Tuning a nanobody against a VOC family protein

The target is a VOC family protein from a Paracoccaceae bacterium, possibly a single domain of it. The site combines an N-terminal loop, strands bearing aromatic and aliphatic side chains, and a nearby helix.

Target sequence: MTENFKPQPGQICWNELNASDLEAAKKFYSEVMGWTSQDMPDYQYTLFLNDGVPVAGYMDIAFIADGDQIPPNWFVYLTVANMDEALAKVNSNGGAVMKEPFHVDNMGTIAIVVDAAKAVVGLVEPD

Starting nanobody: QVQLQESGGGLVQAGGSLRLSCAGSGRGFSSYEMAWFRQAPGKEREFVSSILFSGDSTVYRDSVKGRFTIARDNAANAVYLQMNSLKPEDTAVYYCAAIKIFTGAIYWGQGTQVTVSS

Here is the predicted structure of the unmutated complex.
């Protein structure tokens, strides 16, 4: 049976590769994972697909502030129920807000934070 | 959330054509990537085709390229699959799906049966 999926608070909802060589990444994940890709030039973004289903994104690291000083990385987005409440908990639990909340069409409200273990992670309150 | 209803399936002879429709209701139809999947008895569901928000980017499974055409009409909240030169291996239940790319959400229709006889 076909079941709908909607990300719930506490789940990872999206993964994103930030790197500087899209064609190398496409070839690598095609061979290793069997992924295909779909370019979204109007969004400066590429989707990785597993049997037609988007499973991750690719963003040129040059579009990230100080991207030439950041190593290529896989980046995750975690789903929160309420952004204001989540950010209050981030601040009171040894983390910090790195980028204040902003809205992205087709995704929701996003913030970038540093956790108490010093890792950078995205938070998403879905629309 | 979006709700989807497929139509246009049926029985057709090999070499024939069918046009599937998927009507969307609910909010934000134009913000979803739309896709068709199919599932034959005893097999895993497989991707057929997808179309981005504005219709300017499409993807096709290799085995249907040149025979199937996906299109969308955001004003009508609809997506279509024109299936030409049908083969018995195209026999399956066809499902419409709405995908919210950046959150991973997927909403499925109920499916419509396509049967291609030789």
């Amino acid at each position: 049976m076909t079941e709908n999926f909607k990300p719930q608070p506490g789940q990872i909802c999206w993964n994103e590769l930030n790197a500087s060589d899209l064609e190398a990444a496409k070839k690598f994940y095609s061979e290793v994972m069997g992924w295909t890709s779909q370019d979204m030039p109007d969004y400066q973004y590429t989707l990785f697909l597993n049997d037609g289903v988007p499973v991750a994104g690719y963003m040129d690291i040059a579009f990230i502030a100080d991207g030439d000083q950041i190593p290529p990385n896989w980046f995750v987005y975690l789903t929160v129920a309420n952004m204001d409440e989540a950010l209050a908990k981030v601040n009171s639990n040894g983390g910090a807000v790195m980028k204040e909340p902003f809205h992205v069409d087709n995704m929701g409200t996003i913030a970038i934070v540093v956790d108490a273990a010093k890792a950078v992670v995205g938070l998403v309150e879905p629309d | 959330q979006v709700q989807l209803q497929e139509s246009g399936g049926g029985l057709v002879q090999a070499g024939g054509s069918l046009r599937l429709s998927c009507a969307g209701s609910g909010r934000g139809f134009s913000s979803y990537e739309m896709a068709w999947f199919r599932q034959a008895p005893g097999k895993e569901r497989e991707f057929v085709s997808s179309i981005l928000f504005s219709g300017d980017s499409t993807v096709y499974r290799d085995s249907v390229k040149g025979r199937f055409t996906i299109a969308r009409d955001n004003a009508a909240n609809a997506v279509y699959l024109q299936m030409n030169s049908l083969k018995p291996e195209d026999t399956a239940v066809y499902y419409c799906a709405a995908i919210k790319i950046f959150t991973g959400a997927i909403y499925w229709g109920q499916g419509t049966q396509v049967t291609v006889s030789s």

The binder is a 118-residue nanobody, numbered sequentially rather than by an antibody scheme. Each round mutates the current lead, the best design so far, and is compared with it. All structures and binding outcomes here are computed, not measured.

1. What do Glu33Gly in CDR1 and Phe53Tyr in CDR2 do to the starting design? Predicted affinity falls. Phe53 had rested against the target's Met40, Tyr43 and Asn106, while Glu33 only grazed the surface. The mutant has no reliable pose, so contacts cannot explain the loss.

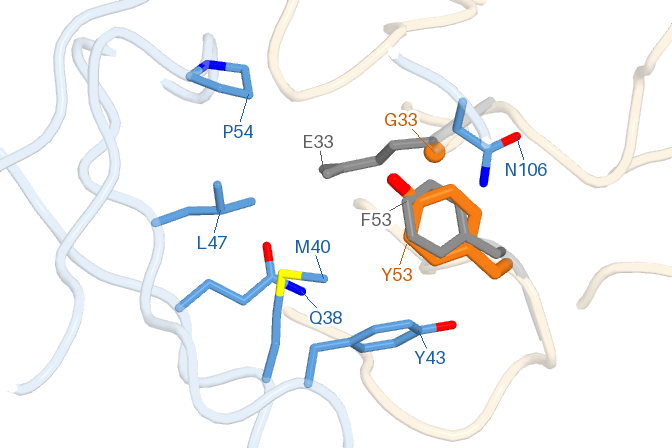
Phe53Tyr and Glu33Gly near the target's Met40, Tyr43 and Leu47, with old side chains gray, new ones orange and target residues blue. These views use one predicted model apiece and draw its polar contacts as dashes; the text counts only contacts that most of the models share.

2. How about Val59Leu in CDR2 with Gly104Arg in CDR3? Predicted affinity rises, and this becomes the current lead. Leu59 keeps the target's Gln38 and also reaches Leu49. Where glycine offered almost nothing, Arg104 lies against the target's Phe5 and Trp14 and hydrogen bonds to the backbone of Ile12 and Cys13. Either mutation could be responsible.

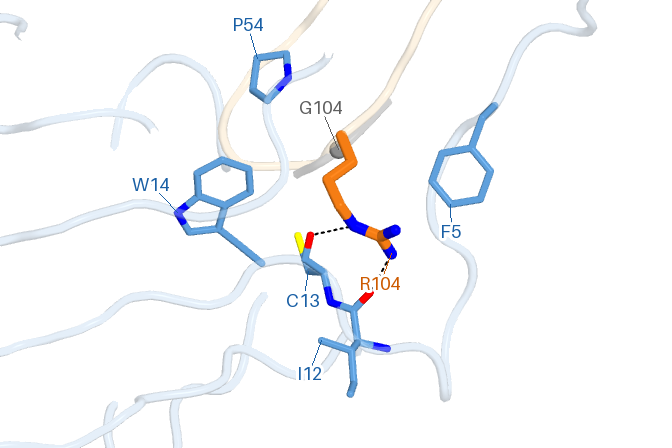
Gly104Arg beside the target's Phe5, Ile12, Cys13 and Trp14.

3. What happens with Ile101Phe and Ala105Gln, both in CDR3? Predicted affinity drops sharply. Ile101 had nestled against the target's Trp14, Leu47 and Pro54, and Ala105 against Lys6. Both replacements are bulkier, but with no trustworthy pose, crowding is only a guess.

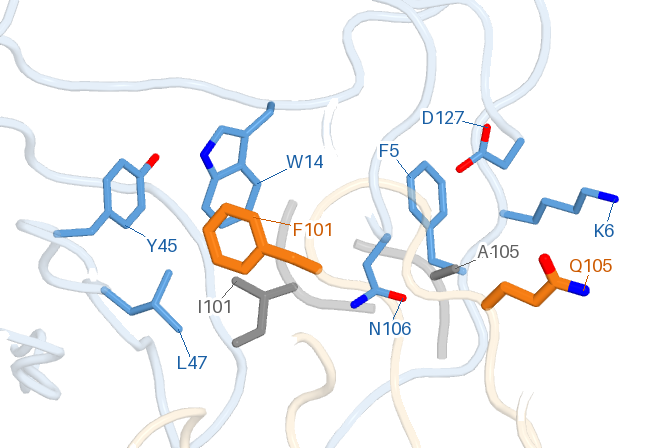
Ile101Phe and Ala105Gln near the target's Lys6, Trp14 and Leu47.

4. Where do Leu59Arg and CDR3's Ile106Val take the design? It scores far below the current lead. Arg59 keeps the target's Gln38 and Leu49 and adds hydrogen bonds to Gln38 and the Gly52 backbone, while Val106 retains the backbone bond to Phe5. The binder's Phe47 loses its packing on the target's Asp51. The cost of placing a charge beside Leu49 may outweigh the new bonds.

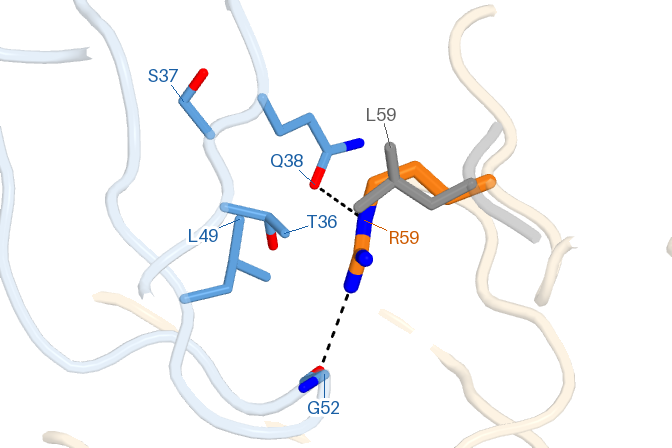
Leu59Arg with the target's Gln38, Leu49 and Gly52.

5. What comes of Ile101Tyr with Ile106Glu? The pair is computed to be strongly unfavorable. Tyr101 keeps isoleucine's partners and spreads onto the target's Met40, Tyr45 and Met107, and Glu106 holds the backbone bond. But the binder's Phe102 trades the target's Tyr45 for Tyr77, suggesting that the new ring displaces its neighbor. The added charge could also contribute.

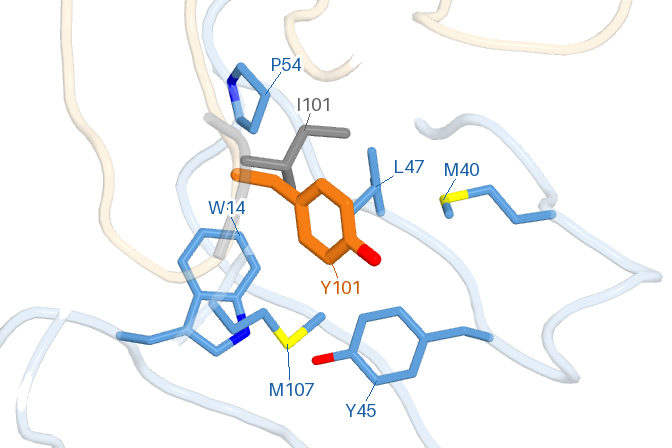
Ile101Tyr among the target's Trp14, Met40, Tyr45 and Leu47.

6. How does the design respond to Phe53Ser and Arg104Val? Predicted affinity decreases. Ser53 gives up the packing on the target's Met40 and Tyr43. Val104 still meets Phe5 and Trp14, but its hydrocarbon side chain cannot replace arginine's hydrogen bonds. Both losses plausibly matter.

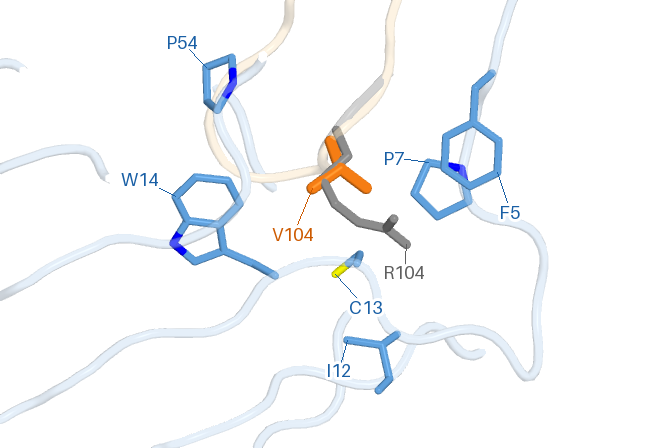
Arg104Val beside the target's Phe5, Cys13 and Trp14.

7. What about Phe102Leu and Tyr107Arg in CDR3? They are predicted to weaken binding. Leu102 stays on the target's Trp14 and Met107 but loses Tyr45, and the binder's Thr103 slips off Met107. Arg107 touches the target's Asn4 as tyrosine did, so the missing phenyl ring is the likelier cause.

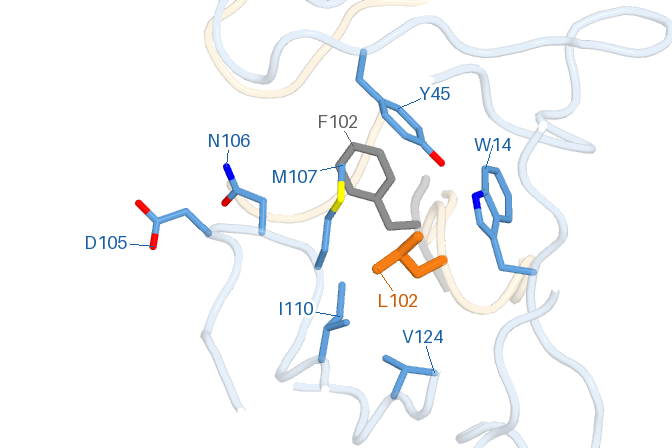
Phe102Leu near the target's Trp14, Tyr45 and Met107.

8. And Phe102Gln with Ala105Ser? Predicted affinity falls steeply. Gln102 also loses the target's Tyr45, and it sets a polar amide against Trp14 and Met107, which probably suit a nonpolar partner. Ser105 only brushes Lys6, where alanine had packed.

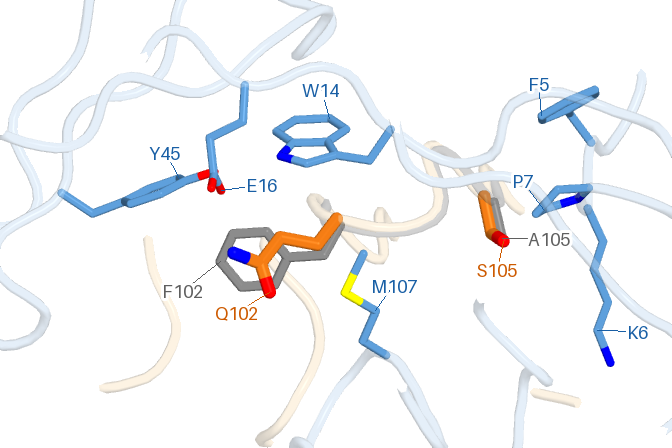
Phe102Gln and Ala105Ser near the target's Lys6, Trp14, Tyr45 and Met107.

9. What is the effect of Glu33Leu with Thr103Ser in CDR3? Predicted affinity is essentially unchanged, and the current lead stays. Leu33 gains packing on the target's Pro54, while Ser103, a methyl group short of threonine, loosens from Pro7 and Cys13 and leaves Met107. The effects may cancel, or both may be small.

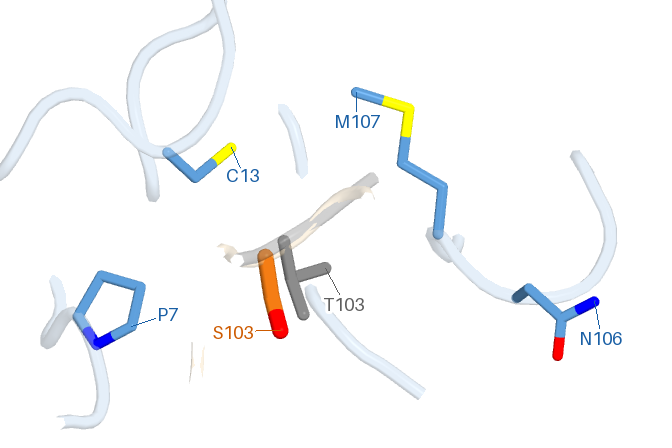
Thr103Ser beside the target's Pro7, Cys13 and Met107.

10. How do Ser31Ala in CDR1 and Arg104His fare? They score below the current lead. Position 31 skims the target's Asn106 either way. His104 keeps Phe5, Trp14 and the Cys13 backbone bond, adds packing on Cys13 and Val55, and swaps the Ile12 bond for one to Val55. Arginine's reach may suit this spot, but the contacts give no clear explanation.

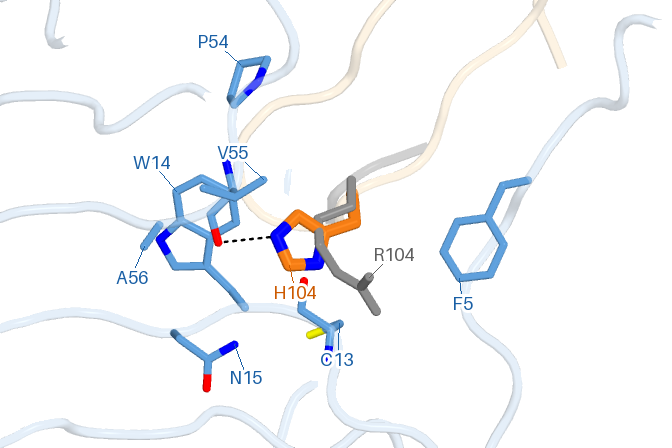
Arg104His with the target's Phe5, Cys13, Trp14 and Val55.

11. What follows from Thr103Gln and Ile106Ala? Predicted affinity decreases. Gln103 hydrogen bonds to the backbone of the target's Met107 but abandons Pro7 and Cys13, perhaps a poor exchange. Ala106 preserves the backbone bond to Phe5, though losing isoleucine's bulk could carry its own cost.

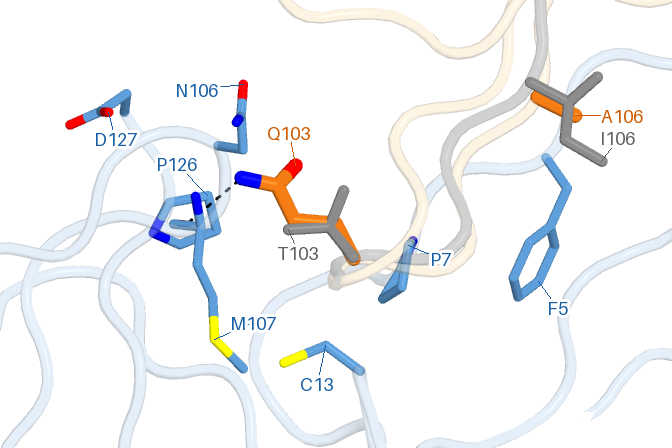
Thr103Gln and Ile106Ala near the target's Phe5, Pro7, Cys13 and Met107.

12. What do CDR2's Ser57Asp and Phe102Ile bring? The combination is computed to be unfavorable. Asp57 loses serine's hydrogen bond to the target's Gln38. Ile102, like leucine and glutamine before it, misses Tyr45, which strengthens the case for an aromatic ring here.

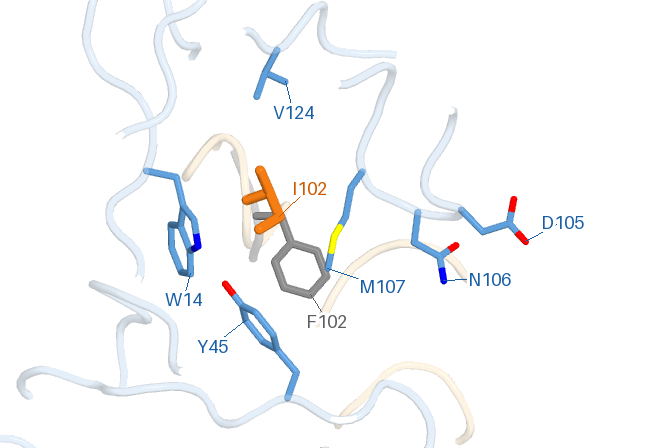
Phe102Ile near the target's Trp14, Tyr45 and Met107.

13. How do Glu33Ser and Tyr107Gln compare? Predicted affinity increases, and both carry forward in a new current lead. Gln107 still sits against the target's Asn4 and adds a hydrogen bond, a natural pairing of amides. Ser33 makes no stable contact, but removing a negative charge may help against this acidic target. The credit cannot be divided.

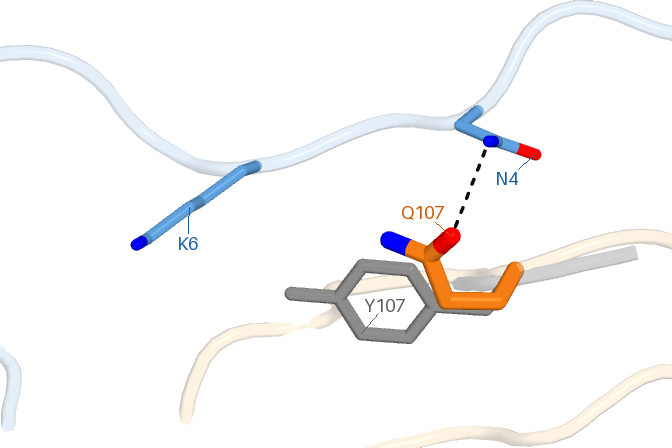
Tyr107Gln beside the target's Asn4 and Lys6.

14. What happens with Phe53Lys and Leu59Ser? They are predicted to weaken binding substantially. Lys53 hydrogen bonds to the target's Tyr43 but leaves Met40, while Ser59 loses Leu49 and hardly reaches Gln38. Giving up hydrophobic packing at both CDR2 positions is the probable cost.

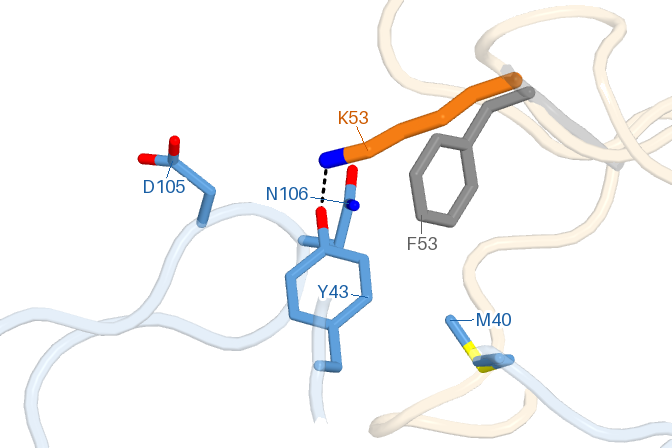
Phe53Lys near the target's Met40 and Tyr43.

15. And Leu59Asn with Ala105Leu? Predicted affinity falls. Asn59, close to leucine in size but polar, also loses the target's Leu49. Leu105 settles against Lys6, yet the binder's Ile-free neighboring segment loosens: Thr103 leaves the target's Cys13, and Arg104 drops its bond to Ile12. The larger side chain may be nudging CDR3 aside.

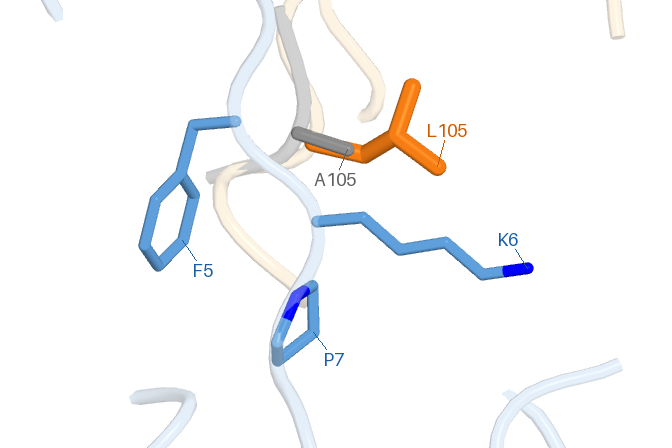
Ala105Leu beside the target's Phe5, Lys6 and Pro7.

16. What about Asp56Gly in CDR2 with Thr103Ile? This design scores above the current lead and replaces it. Ile103 meets the same target residues as threonine, Pro7, Cys13 and Met107, with a fully nonpolar side chain that probably suits them better. Position 56 has no stable contact before or after, though its aspartate lay near the target's Asp42 in the starting design. The binder's Ser54 now packs against the target's Tyr43, so either mutation may contribute.

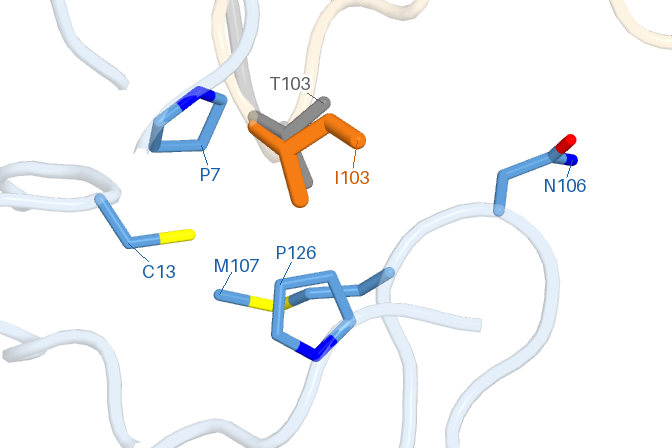
Thr103Ile among the target's Pro7, Cys13 and Met107.

17. How do Phe53Leu and Ile101Leu turn out? Predicted affinity decreases sharply. Leu53 loses the target's Met40 and scarcely meets Tyr43, and the binder's Ser54 comes off Tyr43 too. Leu101 trades the target's Trp14 for Met40. Both positions remain hydrophobic, so shape seems to matter as well.

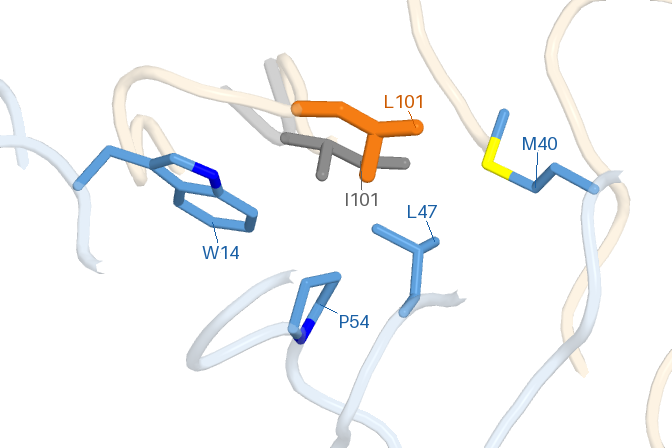
Ile101Leu near the target's Trp14, Met40, Leu47 and Pro54.

18. What do CDR2's Thr58Asn and Ile101Pro do? They are computed to be unfavorable. Position 58 remains marginal, while the hydrogen bonding around the target's Gln38 rearranges. Pro101 keeps Leu47 and Pro54 but, like leucine, loses Trp14, a likely reason for the decline.

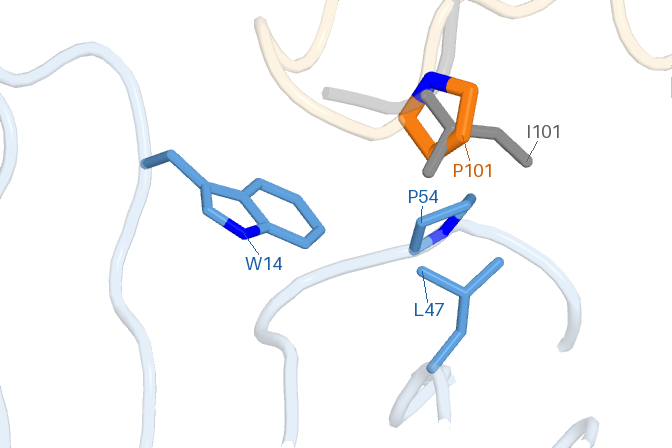
Ile101Pro beside the target's Trp14, Leu47 and Pro54.

The best design overall comes from round 16 and carries Glu33Ser, Asp56Gly, Val59Leu, Thr103Ile, Gly104Arg and Tyr107Gln. Its predicted affinity is far above the start's, and its interface is modelled with confidence.

Final nanobody: QVQLQESGGGLVQAGGSLRLSCAGSGRGFSSYSMAWFRQAPGKEREFVSSILFSGGSTLYRDSVKGRFTIARDNAANAVYLQMNSLKPEDTAVYYCAAIKIFIRAIQWGQGTQVTVSS

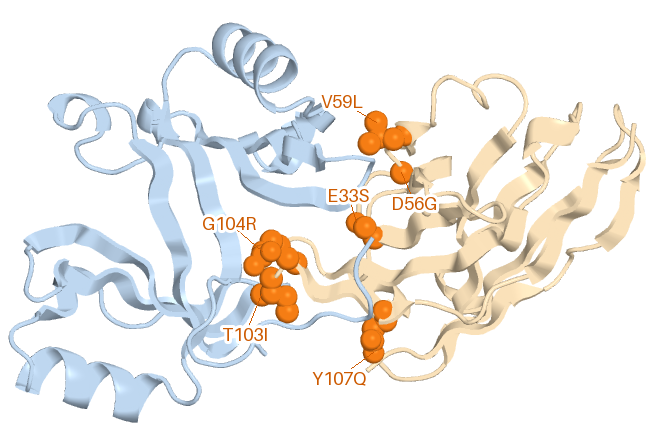
The final complex, with the target pale blue, the binder pale orange and the side chains that differ from the start as orange spheres.

So what does this target want? Mutations came in pairs, so single-position lessons are inferences. In CDR3, the predictions favor isoleucine at 101 against the target's Trp14, Leu47 and Pro54, phenylalanine at 102 to reach Tyr45, and a branched nonpolar residue at 103 for Pro7, Cys13 and Met107. They favor arginine at 104, which combines packing with bonds to the target's backbone, then a small alanine at 105, isoleucine at 106 and glutamine at 107 along the target's N-terminal loop.

In CDR2, they favor phenylalanine at 53 on the target's Met40 and Tyr43, serine at 57 bonding to Gln38, and leucine at 59 on Leu49. Small, uncharged residues suit binder positions 33 and 56. The binder's framework residues Phe37, Phe47 and Trp108, never varied, complete the interface.

The predictions argue against aromatic rings at 101, removing the rings at 53 or 102, and polar residues at 59. Extra contacts or hydrogen bonds are no guarantee of higher predicted affinity, especially when existing hydrophobic packing is lost.